Target, a lipid/polyisoprenoid-binding YceI-like domain-containing protein from a Rhodospirillaceae bacterium (the sequence may be one domain of it): MLAGTVLTRTVQRFLAADYPIDPAHSSVNFRIDHNGFSSIWGRVNEGSGTISFDPADPESASINLVIQADSVDTNHADRNNHLRSPDFFNTAEFPEITFVSTAVEVTGDNTANVAGDLTMMGVTKEVVFATTFNQVGGFSWAPDTEVVGFSASGTVDRTEFGMMFGVGGLGSEVQVNFEVEAN
Starting binder, a 64-residue minibinder: MYTMDDFPDLKSKLEELSKYMTQYFDSGLKVSEDGEDGYPTKEEYENFQELNKQYQKLLRKRNQ

Predicted complex (target, then binder):
């Protein structure tokens, strides 16, 4: 299977495959305006998924993410509990937030627009994330490892999913960032 | 009692009511039973919750 390589890296053996997301080195982050004074930042700490990626054909990539809404973390326990309630995520009824890619359009040497179906609170909407392919390969201290890394960002209008609490003061547009390592 | 014909008005009504709820969020996310300073009354909050529930139902119906 794995013919010898001239290089110390294993990147030439990177084939089109499904790479499980590494939760220890991945994050889902968000920020929202608070009455024009500042932003509130948060994370959704528990998630899983896979990336299918072929560096020779990046537009064939696909992404499937499942994020556990009750793992929301804004560094404030009472706020986190409120965010889990029917006023926000309603995690008792809708425990999962999912993203399933539908198209990848290359925009630059290491950038693409990733379109997909975001499902949140039982509502599905197409969203697009501006995505940067950062690296594939191994760590300098472990060059035989095969890791793929991406950063993605976009905005989501929470009112389109029915999350209306606080709109008018707390922003309706949520800035979203994903940092992903998969192996 | 809301239908898809009411959808734009319902969203607008929720936006107006929801601006009042922002003070609620600003005050540490307390749920008030008696309308403490800066919080809606329990009745006002429950009316918002019911209206928002109807909006969410219409969104899911429209979204299939």
């Amino acid at each position: 299977m794995l013919a010898g390589t001239v290089l110390t890296r294993t990147v030439q053996r990177f084939l089109a495959a499904d790479y499980p997301i590494d939760p220890a080195h991945s994050s889902v982050n968000f920020r929202i305006d608070h009455n024009g004074f500042s932003s509130i930042w948060g994370r959704v700490n528990e998630g899983s998924g896979t990336i299918s990626f072929d560096p020779a054909d990046p537009e064939s990539a696909s992404i499937n993410l499942v994020i556990q809404a009750d793992s929301v973390d804004t560094n404030h326990a009472d706020r986190n509990n409120h965010l889990r309630s029917p006023d926000f995520f309603n995690t008792a009824e809708f425990p999962e937030i999912t993203f399933v890619s539908t198209a990848v359009e290359v925009t630059g040497d290491n950038t693409a627009n990733v379109a997909g179906d975001l499902t949140m609170m039982g509502v599905t909407k197409e969203v697009v994330f501006a995505t940067t392919f950062n690296q594939v390969g191994g760590f300098s201290w472990a060059p035989d490892t095969e890791v793929v890394g991406f950063s993605a960002s976009g905005t989501v209008d929470r009112t389109e999913f029915g999350m209306m609490f606080g709109v008018g003061g707390l922003g309706s547009e949520v800035q979203v960032n994903f940092e992903v390592e998969a192996n | 009692m809301y239908t898809m014909d009411d959808f734009p008005d319902l969203k607008s009504k929720l936006e107006e009511l929801s601006k009042y709820m922002t003070q609620y969020f600003d005050s540490g996310l307390k749920v008030s039973e008696d309308g403490e300073d800066g919080y809606p009354t329990k009745e006002e909050y429950e009316n918002f919750q019911e209206l928002n529930k109807q909006y969410q139902k219409l969104l899911r119906k429209r979204n299939q």

The site on the target is a mix of greasy and polar ground. One side is a short helical stretch, Thr159 to Phe161, running into a loop from Gly162 to Leu170 that carries Met164 and Phe165 and several glycines. Another is the helix with Asp78, Arg79, His82 and Leu83, close to Ile40 and Phe88. The third is the edge formed by Phe94, Met121, Gly122 and the strand Val123 to Lys125, with Asp87 in a loop nearby.

The starting binder covers this with three helices. Helix 1 lies along the 164–168 loop, helix 2 sits over Arg79 and His82, and helix 3 runs from Asp87 past Met164 to Phe161 and Thr124. Everything below, structures and binding outcomes alike, is computed; nobody has measured any of it. Each variant is built on the incumbent, the best design so far, and compared with it.

### Variant 1: K19M, N52Q, L59K

With K19M, N52Q and L59K together, the predicted hold of the binder on the target loosens by a wide margin, so the starting design stays the incumbent. In that design, Lys19 on helix 1 pairs backbone to backbone with Val167, Asn52 on helix 3 packs against Met164, and Leu59, also on helix 3, packs against Phe161. The model gives no trustworthy pose for the variant, so there are no new contacts to read. One plausible contributor is L59K, which puts a charge where a greasy side chain was resting on an aromatic ring, but the three swaps can't be separated.

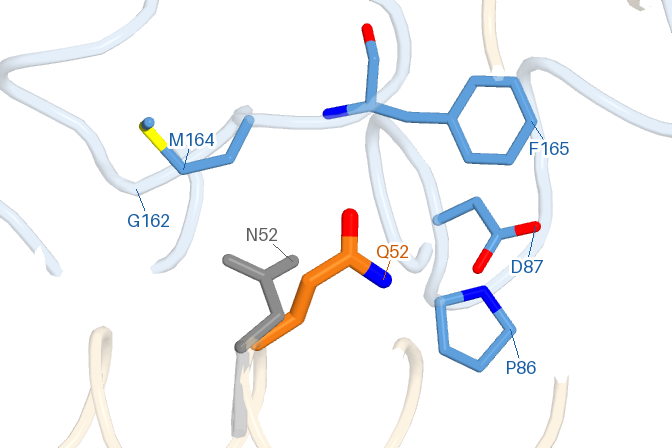
N52Q laid onto the earlier design's pose, with the old side chain in gray, the new one in orange and target residues Pro86, Asp87, Gly162, Met164 and Phe165 in blue. Each close-up shows one of several predicted models, with close polar atoms joined by dashes; some don't hold up in repeat predictions, and the text doesn't count them.

### Variant 2: K11Y

The K11Y variant is predicted to keep the affinity of the incumbent, which is not replaced. Lys11 sits on helix 1 and hydrogen-bonds to the target's Thr159. Tyr11 gives that up and packs on Met164 instead, while the binder's Asn52 loses its own packing on Met164. My inference is that a polar contact has been traded for a greasy one of similar worth.

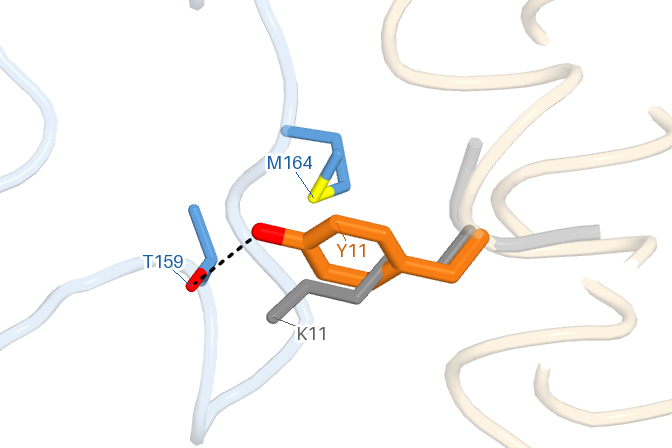
K11Y beside target residues Thr159 and Met164.

### Variant 3: R60V

Predicted binding by the R60V variant resembles that of the incumbent, which stays in place. Arg60, on helix 3, packs on Phe94 and Gly122 and hydrogen-bonds to the backbone of Met121. Val60 keeps only the packing on Gly122. Nearby, Asn52 picks up hydrogen bonds to the backbone of Gly162 and Met164, and Gln56 moves from its hydrogen bond with Gly162's backbone to packing on Phe94. Those gains may offset what the arginine gave up.

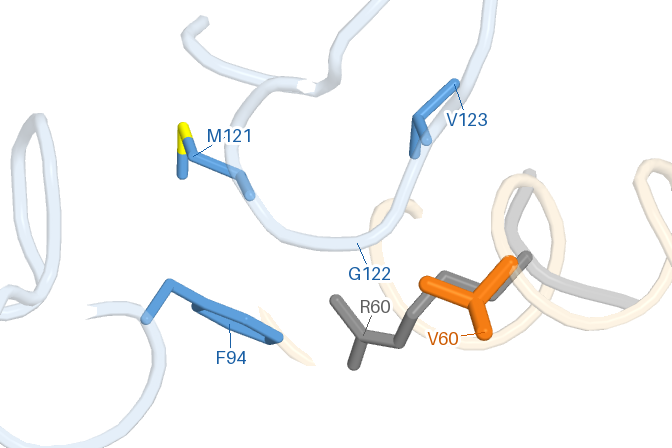
R60V beside target residues Phe94, Met121, Gly122 and Val123.

### Variant 4: F7I, K11Y, L29G

Predicted affinity class for F7I, K11Y and L29G together: improved. This variant becomes the new incumbent, and all three swaps carry forward. Phe7 on helix 1 has no steady target contact, and neither does Ile7. Tyr11 now packs on both Thr159 and Met164. Leu29, in the loop after helix 2, had packed on His82; Gly29 has no steady contact, but Phe25 takes up packing on His82 while dropping Ile40. K11Y alone came out flat, so the gain probably needs F7I, L29G or the combination, and the contacts don't say which.

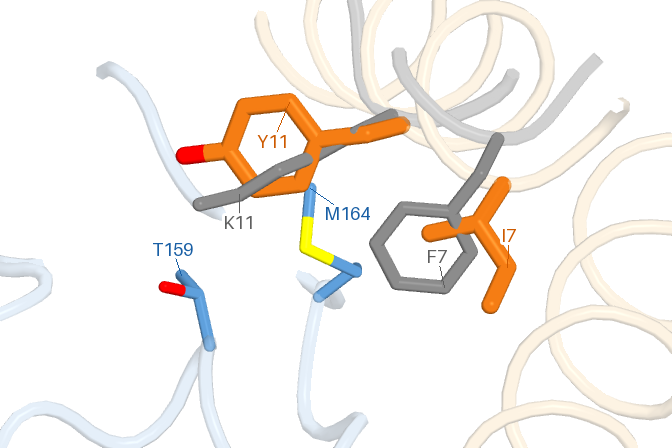
K11Y and F7I, with target residues Thr159 and Met164.

### Variant 5: D26A, F48Y, Q56H

The binder is altered by D26A, F48Y and Q56H, and its predicted grip on the target is kept as it was. The incumbent stays. Asp26 on helix 2 hydrogen-bonds to and packs on the target's His34; Ala26 touches nothing steadily. On helix 3, Tyr48 keeps Phe48's packing on Met164 and Phe165 and adds hydrogen bonds to their backbone. His56 still packs on Gly162, but its hydrogen bond moves from that residue's backbone to Met121's, and it also packs on Phe94 and Met121. Elsewhere, Thr22 and Gln49 lose hydrogen bonds to Gly166's backbone and to Asp87. The new contacts may simply be paying for the lost ones.

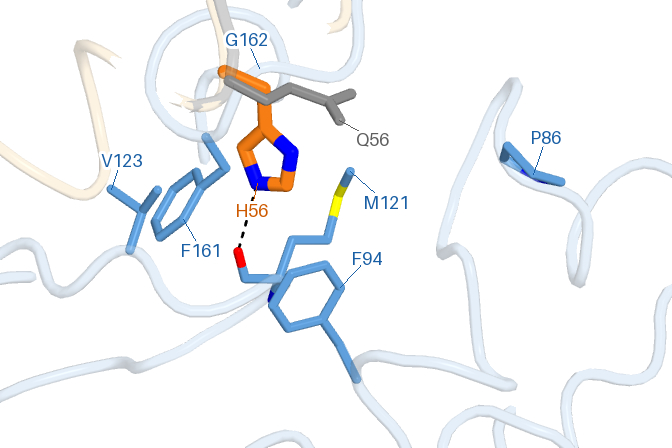
Q56H beside target residues Pro86, Phe94, Met121, Val123, Phe161 and Gly162.

### Variant 6: S18K, F25L, Q49L

Computed S18K, F25L and Q49L vs. the incumbent: strongly negative for binding, and the incumbent holds. Ser18 on helix 1 hydrogen-bonds to the backbone of Met164, Gly166 and Val167. Phe25 on helix 2 packs among Arg79, His82, Phe88 and Leu170. Gln49 on helix 3 hydrogen-bonds to Asp87. The model doesn't settle on a reliable pose for the variant, so the replacements can't be described in place. A long, charged lysine where a small serine sits close to the loop's backbone is one likely problem, though the blame can't be split among the three.

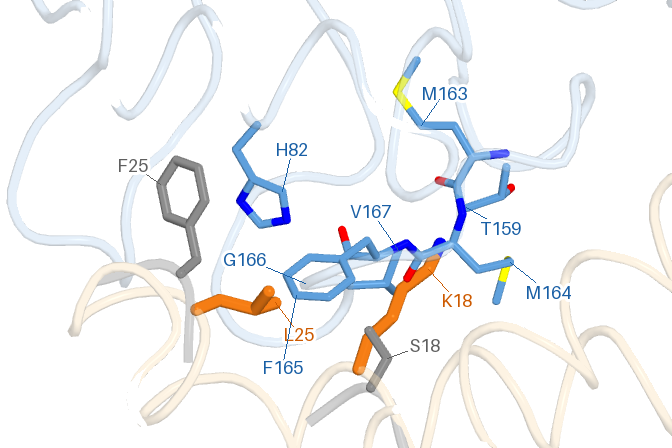
F25L and S18K laid onto the earlier design's pose, with target residues His82, Thr159, Met163, Met164, Phe165, Gly166 and Val167.

### Variant 7: F48W, R60Y, N63V

With F48W, R60Y and N63V, the predicted hold of the binder on the target loosens, and the incumbent stays. All three positions are on helix 3. Trp48 packs on Met164 and Phe165 just as Phe48 did. Tyr60 keeps Gly122 but loses Phe94 and the hydrogen bond to Met121's backbone. Asn63 had packed on Val123 and Thr124 and hydrogen-bonded to Thr124's backbone; Val63 makes only glancing contact with the pair. Valine's side chain can't hydrogen-bond, which may be part of the cost, but no single swap is isolated here.

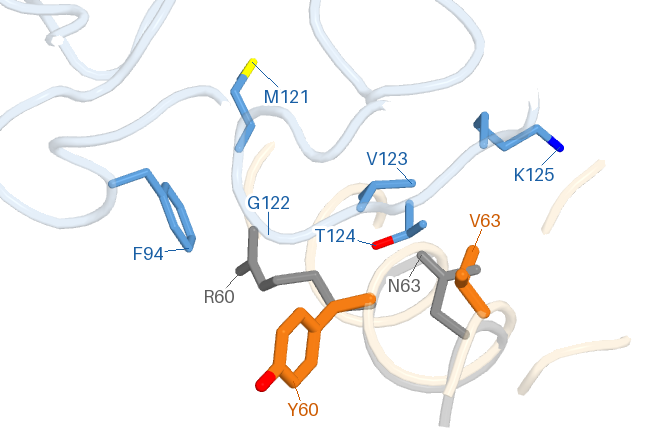
R60Y and N63V beside target residues Phe94, Met121, Gly122, Val123, Thr124 and Lys125.

### Variant 8: L59M

The L59M variant is predicted to keep the affinity of the incumbent, so nothing carries forward. Leu59 on helix 3 packs on Phe161. Met59 does the same and reaches Gly162 too. Arg62 gains a salt bridge with Glu160, while Thr22, Gln49 and Asn52 each lose a hydrogen bond to the target. Methionine is also greasy and flexible, which probably explains why it can stand in for leucine.

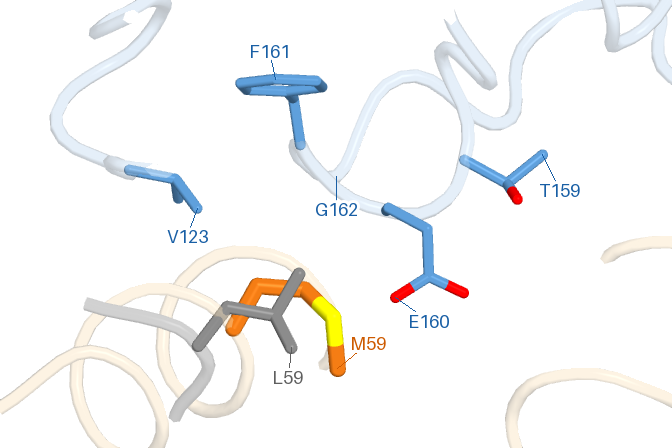
L59M beside target residues Val123, Thr159, Glu160, Phe161 and Gly162.

### Variant 9: L14I, F25H, F48L

Predicted binding by the L14I, F25H and F48L variant trails that of the incumbent, which stays. Ile14 on helix 1 packs on Met164 as Leu14 did. His25 on helix 2 keeps His82, now with a hydrogen bond, but loses Arg79, Phe88 and Leu170. Leu48 on helix 3 has no steady contact, where Phe48 packed on Met164 and Phe165. The likeliest reading is that too much greasy, aromatic surface is lost, with the split between positions 25 and 48 unknown.

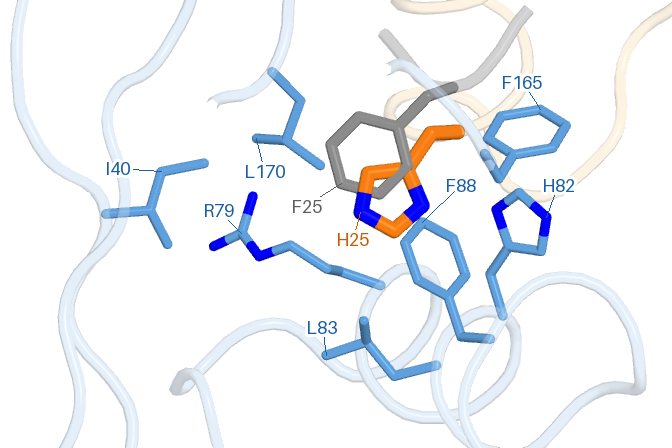
F25H beside target residues Ile40, Arg79, His82, Leu83, Phe88, Phe165 and Leu170.

### Variant 10: Y24S

Predicted affinity class for Y24S: improved, and the swap carries forward into a new incumbent. Tyr24 on helix 2 packs on His82 and Phe165. Ser24 gives up that packing, and its backbone hydrogen-bonds to His82. On helix 1, Lys19 regains its backbone pairing with Val167 and packs on Gly168. Phe25 loses its packing on His82, and Thr22 its hydrogen bond to Gly166's backbone. Perhaps the smaller side chain lets the neighbors settle better, but the contact changes run both ways and don't prove it.

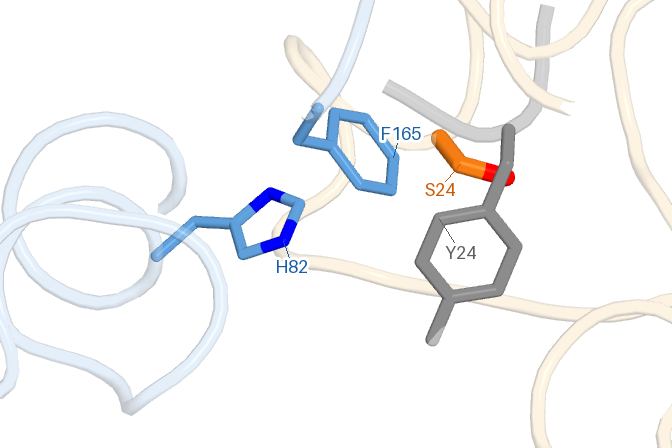
Y24S beside target residues His82 and Phe165.

### Variant 11: L59F

The binder is altered by L59F, and its predicted grip on the target is thereby loosened. The incumbent stays. This is the helix 3 position where leucine rests on Phe161. Phe59 leaves that residue and packs on Val123 and Glu160 instead. The bulkier, stiffer ring probably doesn't fit where leucine does, and part of its new contact is with a charged residue.

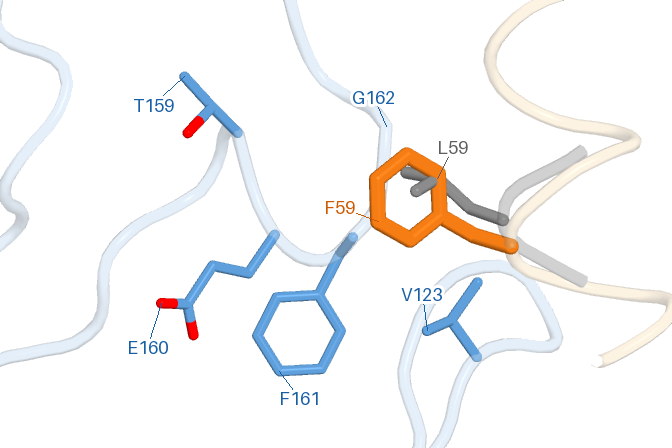
L59F beside target residues Val123, Thr159, Glu160, Phe161 and Gly162.

### Variant 12: M21W

Computed M21W vs. the incumbent: positive for binding, so Trp21 carries forward. Position 21 is in the loop between helices 1 and 2. Met21 packs on Phe165, and so does Trp21. Around it, Glu15 gains packing on Gly168 and Arg62 forms a salt bridge with Glu160, while Lys19 loses its backbone pairing with Val167. The simplest inference is that a large aromatic side chain offers Phe165 more surface than methionine does.

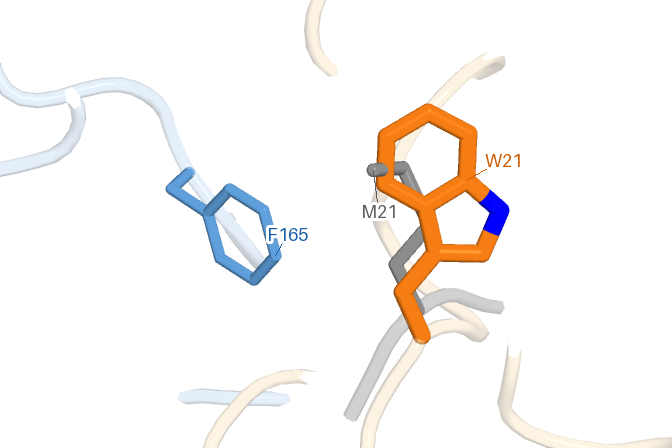
M21W beside target residue Phe165.

### Variant 13: K19E, G29E, Y45F

With K19E, G29E and Y45F, the predicted hold of the binder on the target loosens drastically, and the incumbent stays. Lys19 on helix 1 packs on Gly168, Gly29 in the loop makes a backbone hydrogen bond to His82, and Tyr45 on helix 3 hydrogen-bonds to Asp87 while packing on it and on Phe165. No dependable pose comes back for the variant. Phenylalanine lacks the hydroxyl tyrosine can offer Asp87, which may hurt, but the two new glutamates could matter as much or more.

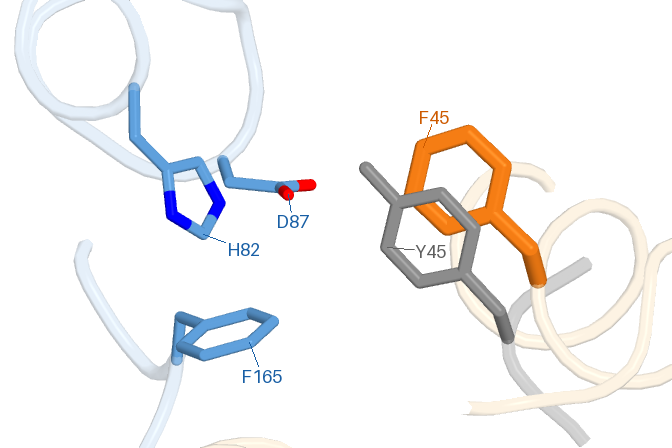
Y45F laid onto the earlier design's pose, with target residues His82, Asp87 and Phe165.

### Variant 14: R62W

The R62W variant is predicted to lose affinity for the target, and the incumbent is kept. Arg62, near the end of helix 3, forms a salt bridge with Glu160, though it also sits near the like-charged Lys125. Trp62 finds no steady contact. On helix 2, Asp26 gains a backbone hydrogen bond to His76 and Phe25 loses one to His82. Losing the charge attraction to Glu160 is the likely cost.

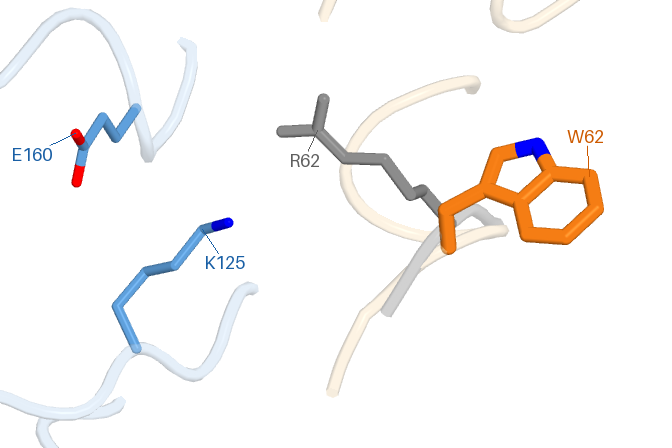
R62W beside target residues Lys125 and Glu160.

### Variant 15: S27E, S32T, N47E

Predicted binding by the S27E, S32T and N47E variant surpasses that of the incumbent, and all three swaps are kept. Position 27 on helix 2 only grazes Asp78, before and after. Position 32 in the loop and position 47 on helix 3 have no steady target contact with either residue. The contacts don't explain the gain. An acid near Asp78 wouldn't be expected to help by charge, and the swaps weren't tried separately.

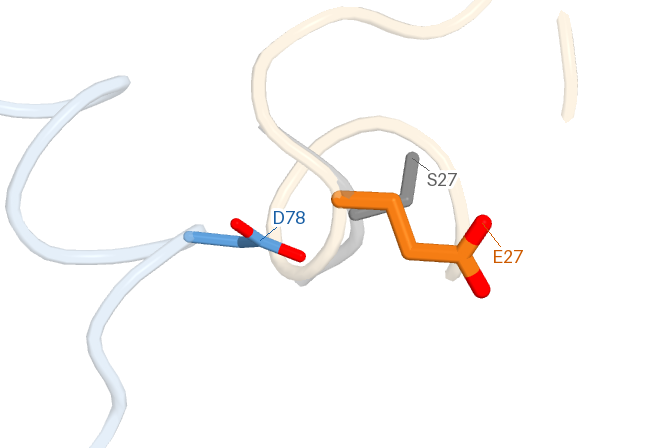
S27E beside target residue Asp78.

### Where it ends up

The last variant is the overall best, predicted to bind far better than the starting design. It carries F7I, K11Y, M21W, Y24S, S27E, L29G, S32T and N47E.

Final binder: MYTMDDIPDLYSKLEELSKYWTQSFDEGGKVTEDGEDGYPTKEEYEEFQELNKQYQKLLRKRNQ

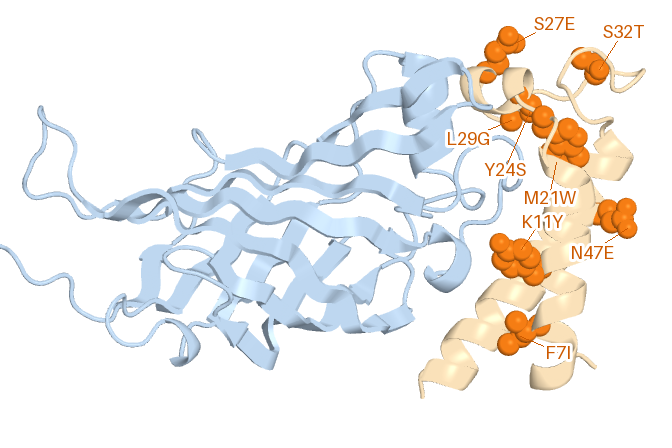
The whole final complex, with the target in pale blue, the binder in pale orange and the side chains that differ from the start as orange spheres.

### What this target wants from a binder

The predictions favor greasy side chains over the Met164–Phe165 patch. Trp21 is the clearest case, since that swap was tested alone. Phe48 belongs there too: tyrosine and tryptophan keep its contacts, while leucine loses them, though always alongside other swaps. Tyr11 packs well on Thr159 and Met164, but is no better than lysine by itself. At position 59, facing Phe161, leucine and methionine are equally good, and phenylalanine is worse.

Phe25 fills the pocket around Arg79, Phe88 and Leu170. Leucine and histidine there both appear in losing combinations, so keeping the aromatic ring looks wise but isn't proven. Next door, position 24 favors a small serine over tyrosine.

The polar positions need side chains that can hydrogen-bond or carry the right charge. Arg62 near Glu160 is favored over tryptophan in a clean test, although its salt bridge isn't present in every model, including the final one. Tyr45 at Asp87, Ser18 along the loop backbone and Asn63 at Thr124 all look worth keeping, with the caveat that each was changed only in company. Arg60 is less critical than its contacts suggest, since valine does as well.

What to avoid, on these predictions, is a bulky aromatic at 59 or 62. Be wary, too, of lysine at 18 or 59 and glutamate at 19 or 29, which appear only in combinations that fail badly. Finally, swaps with little or no target contact can still shift the prediction, so they deserve testing one at a time.